Mutating a nanobody against a Nocardia DUF7683 domain-containing protein

Target sequence: MRLVVTVFDNASAGLVEEVDVTAVGHESAAELLGVPFENLVYVQPLNSEQVSEISRRTGIALTVDTDKRSYFLEGQAEFPGETWPPVDADE

Starting binder, a 117-residue nanobody: QVQLQESGGGLVQAGGSLRLSCKASGITVSKNMMTWYRQAPGKERELVALITSGGSTLTVDSVKGRFTISRDNVQNTVYLEMNNLKPEDTAVYYCNAYDRSTRDNYWGQGTQVTVSS

Backbone model:
């Protein structure tokens, strides 16, 4: 499972950036967000402190402007064409 | 065809409460990120609260402790409970659904909330 920060523009609700932050580590991410490890398969909202901390731990520059943008941590499939997140078989 | 229909807006006195509803069709609220936005006259649209597919929520600081987002997966509806309303909360409130597979946003038409002093 890859970990990705997704960035949305609040005015348009459009996705403006995706950044692979898998290097932060799955257990480290769960601790930082204060959620159970198993909840990392779902999209998790991030506050400004959490975005800054992910940037610091990975060395990847992330610009924080929570007045105009919204930030999320989400798990994504490692391979193209895989369904993500894991879904129920109730299709 | 994705459709989002907001309801529950209106005129309310400061300190009052409202519950907004966003009924969705053509998209499943439990499988997508659902967001409430608002736009006051002369201002840019701003995020208010969201609920992710996993049920995690985010509420912006200006409404934290006063507004609560929730959903009813059977009714395919998202709610925004607004308590202790202030004149600064006056805006058109929009429901938004984000479809991750297509990266498309879908918008409702909005519902007016007016808070009188």
């Amino acid at each position: 499972m890859r970990l990705v920060v997704t960035v949305f523009d609040n005015a348009s609700a459009g996705l403006v950036e995706e950044v692979d932050v898998t290097a932060v580590g799955h257990e480290s991410a769960a601790e930082l967000l204060g959620v159970p490890f198993e909840n990392l398969v779902y999209v998790q909202p991030l506050n400004s402190e959490q975005v800054s901390e992910i940037s610091r731990r990975t060395g990847i520059a992330l610009t924080v402007d929570t007045d105009k943008r919204s930030y999320f941590l989400e798990g994504q499939a490692e391979f193209p064409g895989e369904t993500w997140p894991p879904v129920d078989a109730d299709e | 065809q994705v459709q989002l229909q907001e309801s529950g807006g209106g005129l309310v006195q400061a300190g009052g409460s409202l519950r907004l509803s966003c009924k969705a069709s053509g998209i499943t609220v439990s499988k997508n990120m659902m967001t409430w936005y608002r736009q006051a006259p002369g201002k840019e649209r701003e995020l208010v609260a969201l609920i992710t597919s996993g049920g995690s929520t985010l509420t912006v600081d200006s409404v934290k402790g006063r507004f609560t987002i929730s959903r009813d997966n059977v009714q395919n509806t998202v709610y925004l409970e607004m308590n202790n309303l202030k004149p600064e909360d006056t805006a058109v409130y929009y429901c938004n659904a984000y479809d991750r597979s297509t990266r498309d946003n879908y918008w409702g038409q909005g519902t007016q909330v007016t808070v009188s002093s």

Numbering runs sequentially along each chain, without an antibody scheme. The site spans target strands carrying Phe8, Glu18, Phe72 and Glu74, and loops around Asn10 to Leu15 and Val43 to Pro45. The binder meets it with all three CDR loops and framework residues Tyr37, Leu47 and Trp107. Every structure and outcome here is computed, and none has been confirmed by experiment. Each trial mutates the template, meaning the best binder so far, and is compared with it.

The first trial is p.Thr52Tyr in CDR2, where the threonine rests against target Val43 and hydrogen-bonds to its backbone. The predicted direction for binding is downward. No reliable placement emerges for the variant, so its contacts are unknown. A tyrosine ring may be too large this close to the target's backbone.

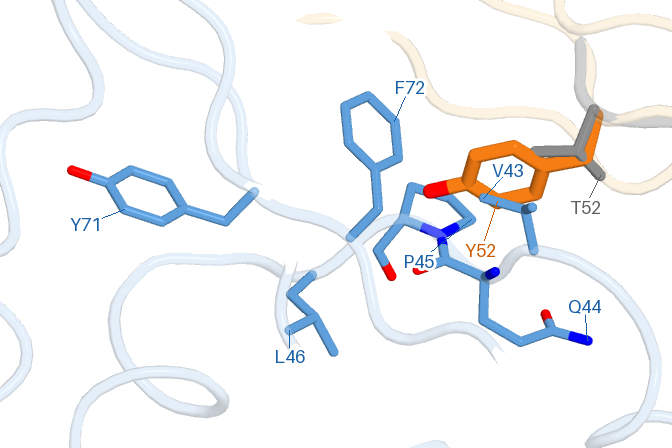
Binder p.Thr52Tyr overlaid on the template's pose near target Val43 and Pro45, with the old side chain gray, the new one orange and target residues blue. Dashes in these pictures mark polar contacts in a single prediction; some don't hold up in repeat predictions, and the text doesn't count them.

In CDR1, p.Lys31Ile replaces a lysine that only grazes target Asp90. In terms of predicted binding, this is neither a gain nor a loss. Isoleucine finds no lasting partner, which suggests that the lysine's charge contributes little. The template stays.

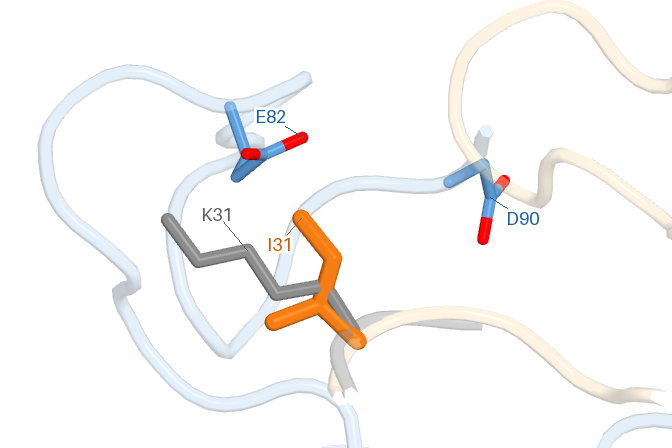
Binder p.Lys31Ile with target Glu82 and Asp90.

The pair p.Lys31Phe + p.Leu50Glu changes that same lysine and a CDR2 leucine lying against target Phe72. This variant is predicted to lose affinity, and its pose is uncertain. Burying a carboxylate against an aromatic ring is a plausible cost, though the two mutations cannot be separated here.

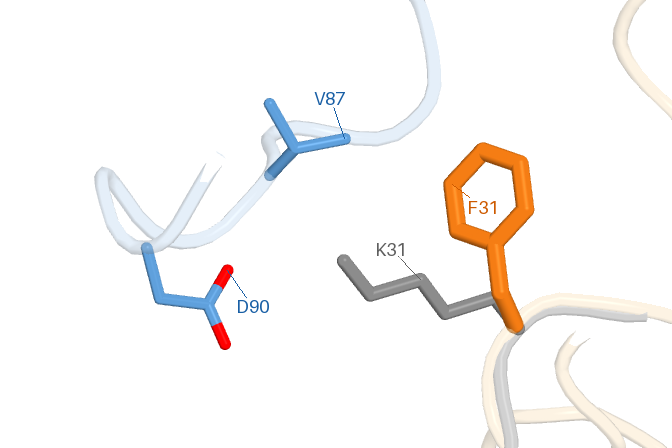
Binder p.Lys31Phe overlaid on the template's pose, with target Val87 and Asp90.

In CDR3, p.Tyr98Phe removes the hydroxyl from a ring that sits against target Phe8. Modelled binding moves neither up nor down, and the template is unchanged. Phenylalanine keeps the contact, so the hydroxyl appears dispensable.

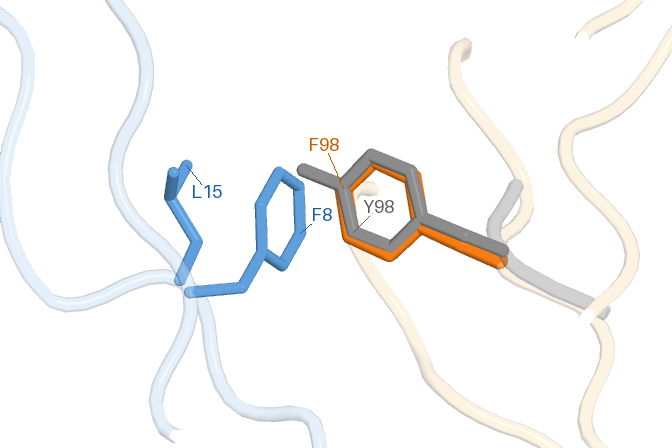
Binder p.Tyr98Phe with target Phe8 and Leu15.

With p.Gly54Ser + p.Tyr98Leu, that tyrosine changes together with a CDR2 glycine that brushes target Tyr42. Predicted binding is about level with the template, which stays. Ser54 now leans on Tyr42 and Leu98 still reaches Phe8, but binder Met33 leaves Phe8 and binder Thr52 loses its packing and hydrogen bond with target Val43. Gains and losses may cancel.

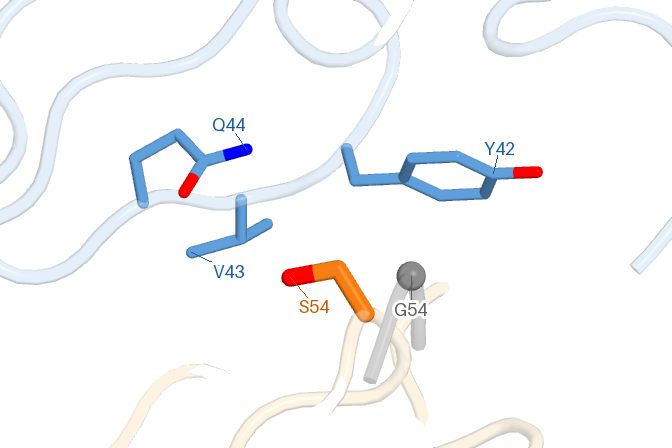
Binder p.Gly54Ser with target Tyr42, Val43 and Gln44.

The trial p.Leu50Val + p.Thr52Asp alters the CDR2 residues that touch target Phe72 and Val43, respectively. The variant is expected to keep its affinity, and it is not carried forward. Valine still meets Phe72, while aspartate lies against Val43 without the backbone hydrogen bond. In this combination, at least, that bond seems expendable.

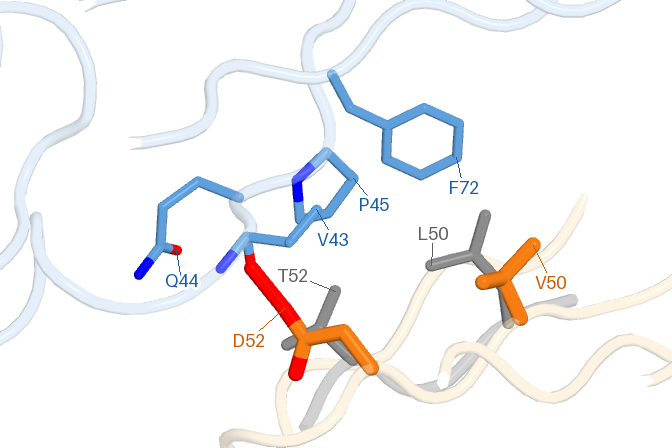
Binder p.Leu50Val + p.Thr52Asp with target Val43, Pro45 and Phe72.

Next, p.Leu50Ile moves the branch point of the side chain facing target Phe72. Computed binding shows no clear shift, so leucine remains. Isoleucine makes the same contact, suggesting that the ring accepts aliphatic partners of somewhat different shapes.

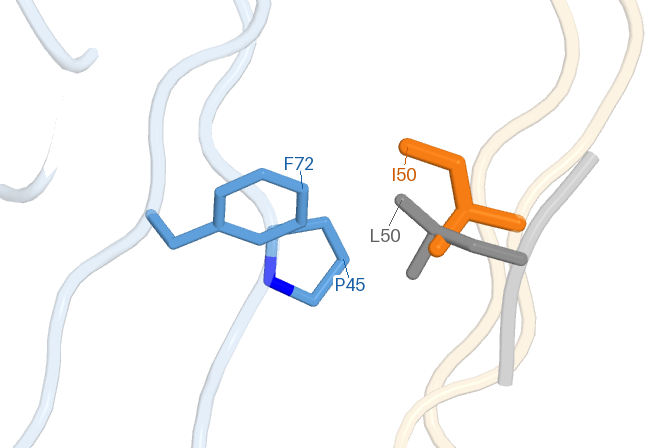
Binder p.Leu50Ile with target Pro45 and Phe72.

The mutation p.Thr52Ser takes a methyl group from the threonine bonded to the backbone of target Val43. For predicted binding, it is neither a step forward nor a step back, and the template stays. The binder adopts a different pose, however, with serine hydrogen-bonding to target Glu74. An unchanged outcome can therefore conceal a rearranged interface.

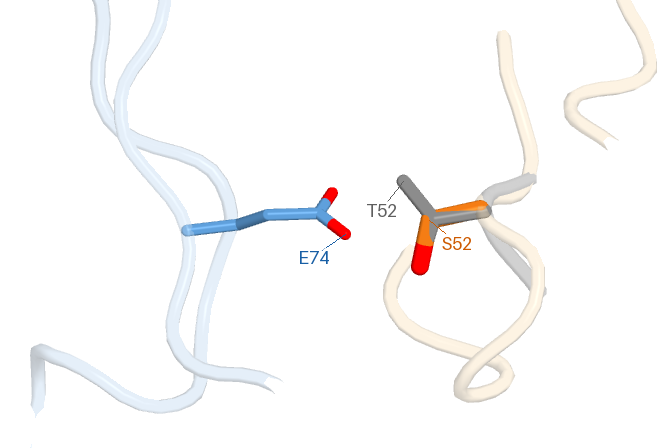
Binder p.Thr52Ser near target Glu74, with the template overlaid on the variant's pose.

One position along, p.Ser53Asp replaces a serine in only glancing contact with target Tyr42. This variant is predicted to gain a great deal of affinity and becomes the template. Aspartate nestles against target Tyr42 and Val43 and hydrogen-bonds to the Val43 backbone, while binder Arg100 gains a bond to the backbone of target Gly75. A carboxylate is a good acceptor for an exposed backbone amide, and its extra reach probably anchors CDR2 to this loop.

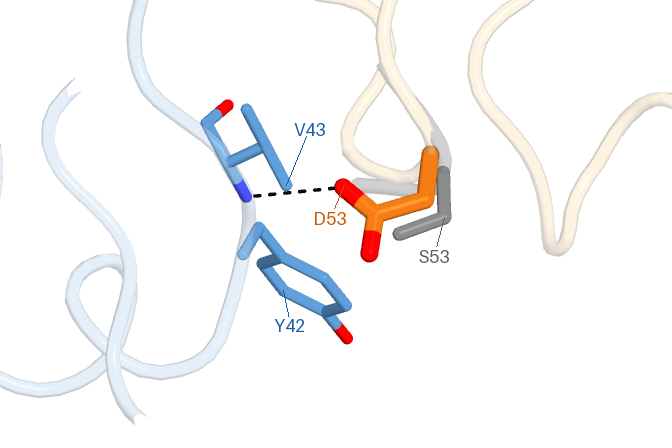
Binder p.Ser53Asp with target Tyr42 and Val43.

In CDR3, p.Arg103Ser shortens an arginine that lies along target Leu15 and forms a salt bridge with target Glu18. The predicted direction is sharply downward. Serine holds no stable contact, the pose shifts, and binder Arg45 and Arg100 lose their bonds to the backbone of target Ala11 and Gly75, respectively. Arginine's long stem and charged tip likely steady the whole arrangement.

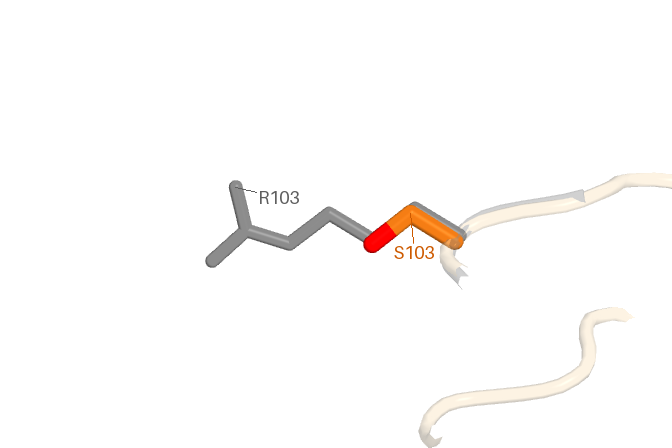
Binder p.Arg103Ser, with the template overlaid on the variant's pose and no target residue near enough to draw.

The mutation p.Lys31Arg keeps the charge of a lysine that now skims target Asp88 and Glu91. In modelled binding it is on a par with the template, which is retained. Arginine only brushes target Val87. As with isoleucine, the result suggests a peripheral position, despite the nearby acids.

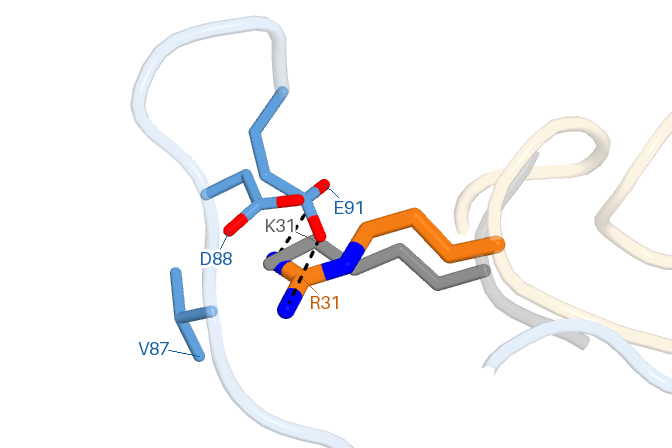
Binder p.Lys31Arg with target Val87, Asp88 and Glu91.

With p.Asp53Gly, the side chain that touches target Tyr42 and bonds to the Val43 backbone is removed. The variant is predicted to lose much of its affinity. Glycine makes only a faint contact with target Glu91, and binder Thr52 also loses its bond to Val43. The aspartate seems to support its neighbour as well, and glycine may additionally loosen the loop.

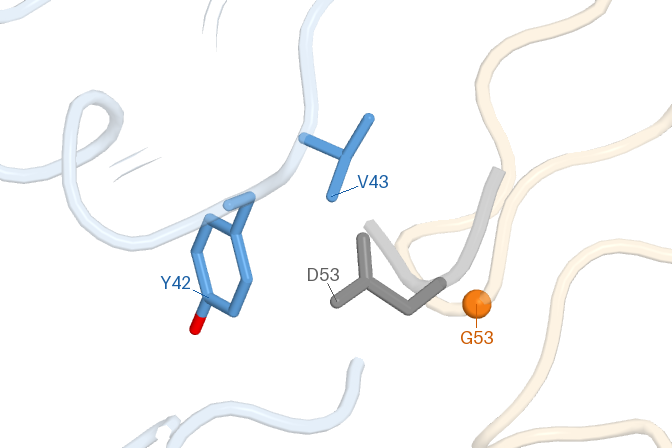
Binder p.Asp53Gly with target Tyr42 and Val43.

The pair p.Thr57Tyr + p.Arg100Tyr replaces a CDR2 threonine that grazes target Pro45 and a CDR3 arginine with several partners. That arginine lies against target Val43 and Glu74, forms a salt bridge with Glu74 and bonds to the Gly75 backbone. Computed binding falls steeply, and no dependable pose is found. Tyrosine cannot supply the salt bridge, a likely cause, but the added bulk at position 57 could also contribute.

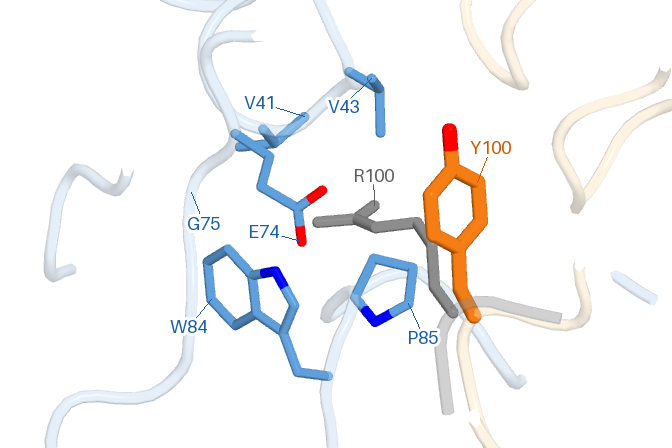
Binder p.Arg100Tyr overlaid on the template's pose, with target Val43, Glu74 and Gly75.

Also in CDR3, p.Asn105Gln lengthens an amide side chain that contacts target Ala13 and hydrogen-bonds to its backbone. In terms of predicted binding, this is an improvement, and it joins the template. Glutamine keeps both interactions, and binder Thr52 picks up a contact with target Pro45. The local contacts do not explain the gain, though the longer side chain may let the binder settle more comfortably.

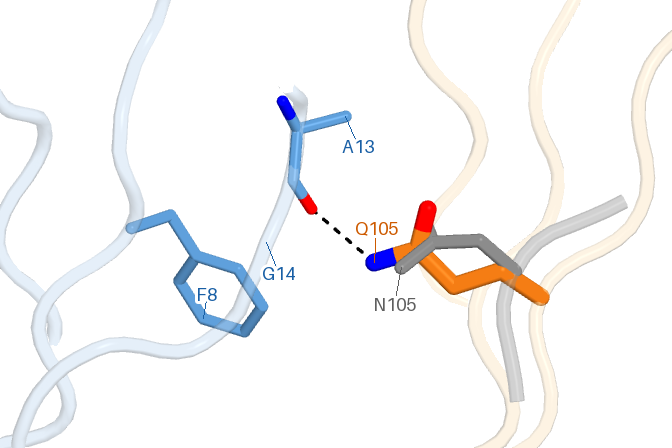
Binder p.Asn105Gln with target Phe8, Ala13 and Gly14.

In CDR1, p.Met33Phe replaces a methionine that touches both target Phe8 and Phe72. The variant is expected to lose affinity by a wide margin. The new ring reaches only Phe72, and binder Thr52 comes away from target Pro45. A flexible methionine can probably mould itself to both rings in a way that rigid phenylalanine cannot.

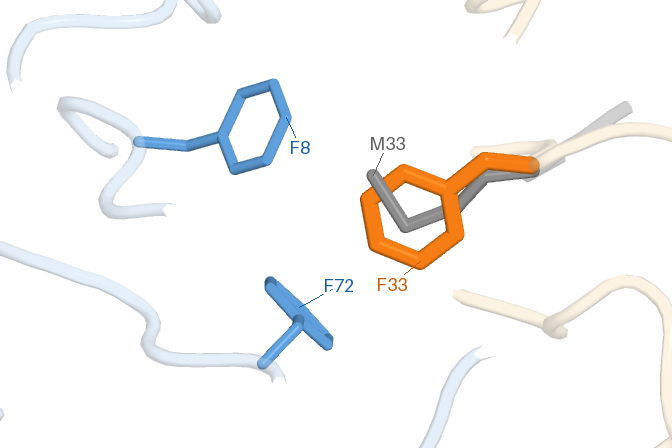
Binder p.Met33Phe with target Phe8 and Phe72.

The trial p.Leu50Phe + p.Tyr98Trp enlarges the residues facing target Phe72 and Phe8, respectively. Predicted binding goes down. Both keep their partners, and Phe50 adds target Pro45 while Trp98 adds target Leu15. Yet binder Thr52 and Leu58 lose Pro45, and binder Ser56 loses its hydrogen bond to target Gln44. The added bulk may push CDR2 away, although neither mutation can be singled out.

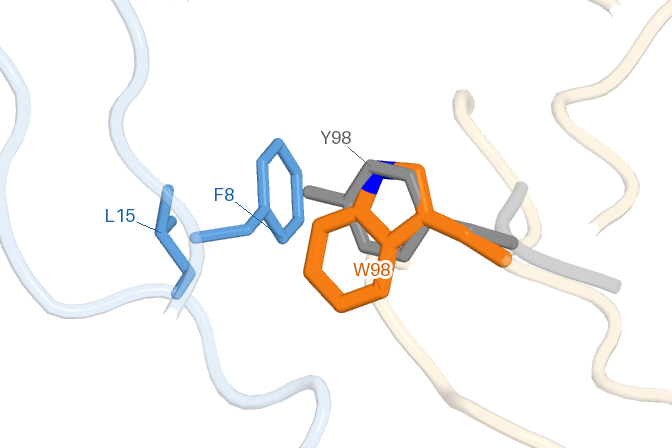
Binder p.Tyr98Trp with target Phe8 and Leu15.

The pair p.Ser30Asn + p.Ser101Leu changes two serines at the rim, one in CDR1 grazing target Glu91 and one in CDR3 grazing target Trp84. Modelled binding is a step up, and both mutations enter the template. Asn30 has no persistent contact, whereas Leu101 settles against Trp84. Covering that indole with a nonpolar side chain is the likelier source of the gain, but neither mutation is tested alone.

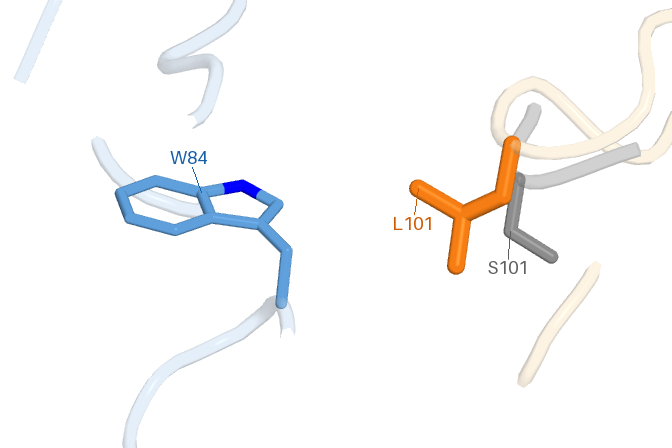
Binder p.Ser101Leu with target Trp84.

The mutation p.Asp53Phe puts an aromatic ring in place of the aspartate that meets target Tyr42 and bonds to the Val43 backbone. The variant is predicted to lose affinity heavily, and it has no trustworthy pose. Phenylalanine's side chain cannot accept that hydrogen bond and may crowd the loop. Together with serine and glycine, it suggests that this position rewards a compact acceptor with enough reach.

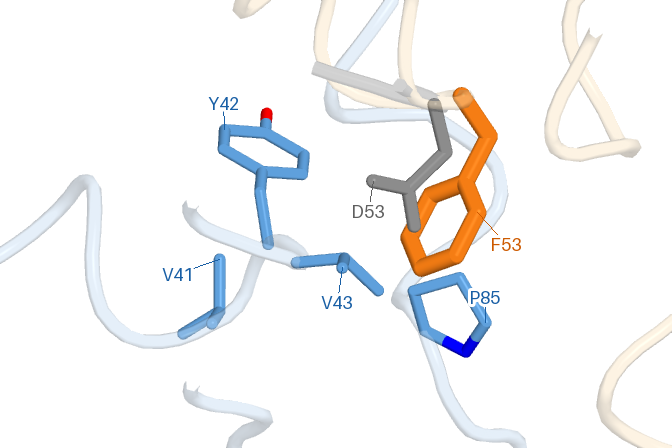
Binder p.Asp53Phe overlaid on the template's pose, with target Val41, Tyr42, Val43 and Pro85.

The best design overall carries p.Ser30Asn + p.Ser53Asp + p.Ser101Leu + p.Asn105Gln. It is predicted to bind far better than the starting nanobody, and its interface is modelled with confidence.

Final sequence: QVQLQESGGGLVQAGGSLRLSCKASGITVNKNMMTWYRQAPGKERELVALITDGGSTLTVDSVKGRFTISRDNVQNTVYLEMNNLKPEDTAVYYCNAYDRLTRDQYWGQGTQVTVSS

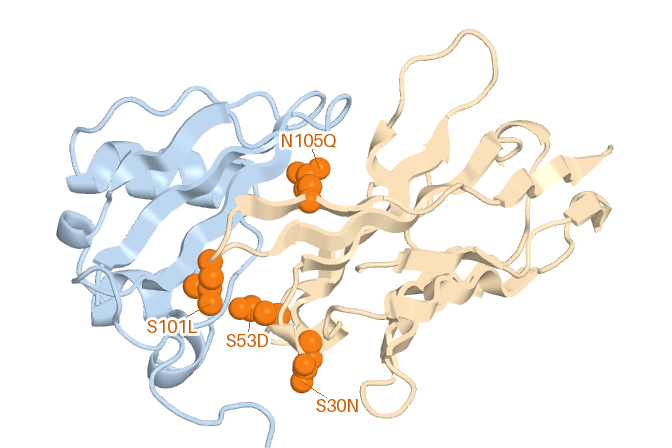
The whole final complex, with the target pale blue, the binder pale orange and the side chains at mutated positions 30, 53, 101 and 105 as orange spheres.

The predictions favor a binder that pairs precise polar contacts with moderately sized nonpolar ones. Aspartate at binder position 53 engages the backbone of target Val43, and glutamine at 105 engages that of target Ala13. Binder Arg103 spans target Leu15 and Glu18. Binder Arg100, changed only as part of a pair, also looks worth keeping for its salt bridge with target Glu74 and its bonds to the backbone of target Val41 and Gly75.

Against target Phe8 and Phe72, the models favor flexible methionine at binder position 33, a medium aliphatic residue at 50, and tyrosine, phenylalanine or perhaps leucine at 98. Leucine at 101 appears to suit target Trp84. Position 52 tolerates small side chains, though serine changes the pose, and position 31 offers little to gain. Framework contacts with target Asn10, Ala11 and Ala13 complete the interface but are untested.

The predictions argue against aromatic rings at binder positions 33, 52 and 53, and against stripping the side chains from Asp53 or Arg103. Less certainly, they disfavor a charge at 50 or enlarging 50 and 98 together, since extra bulk can add a contact in one place while costing others nearby.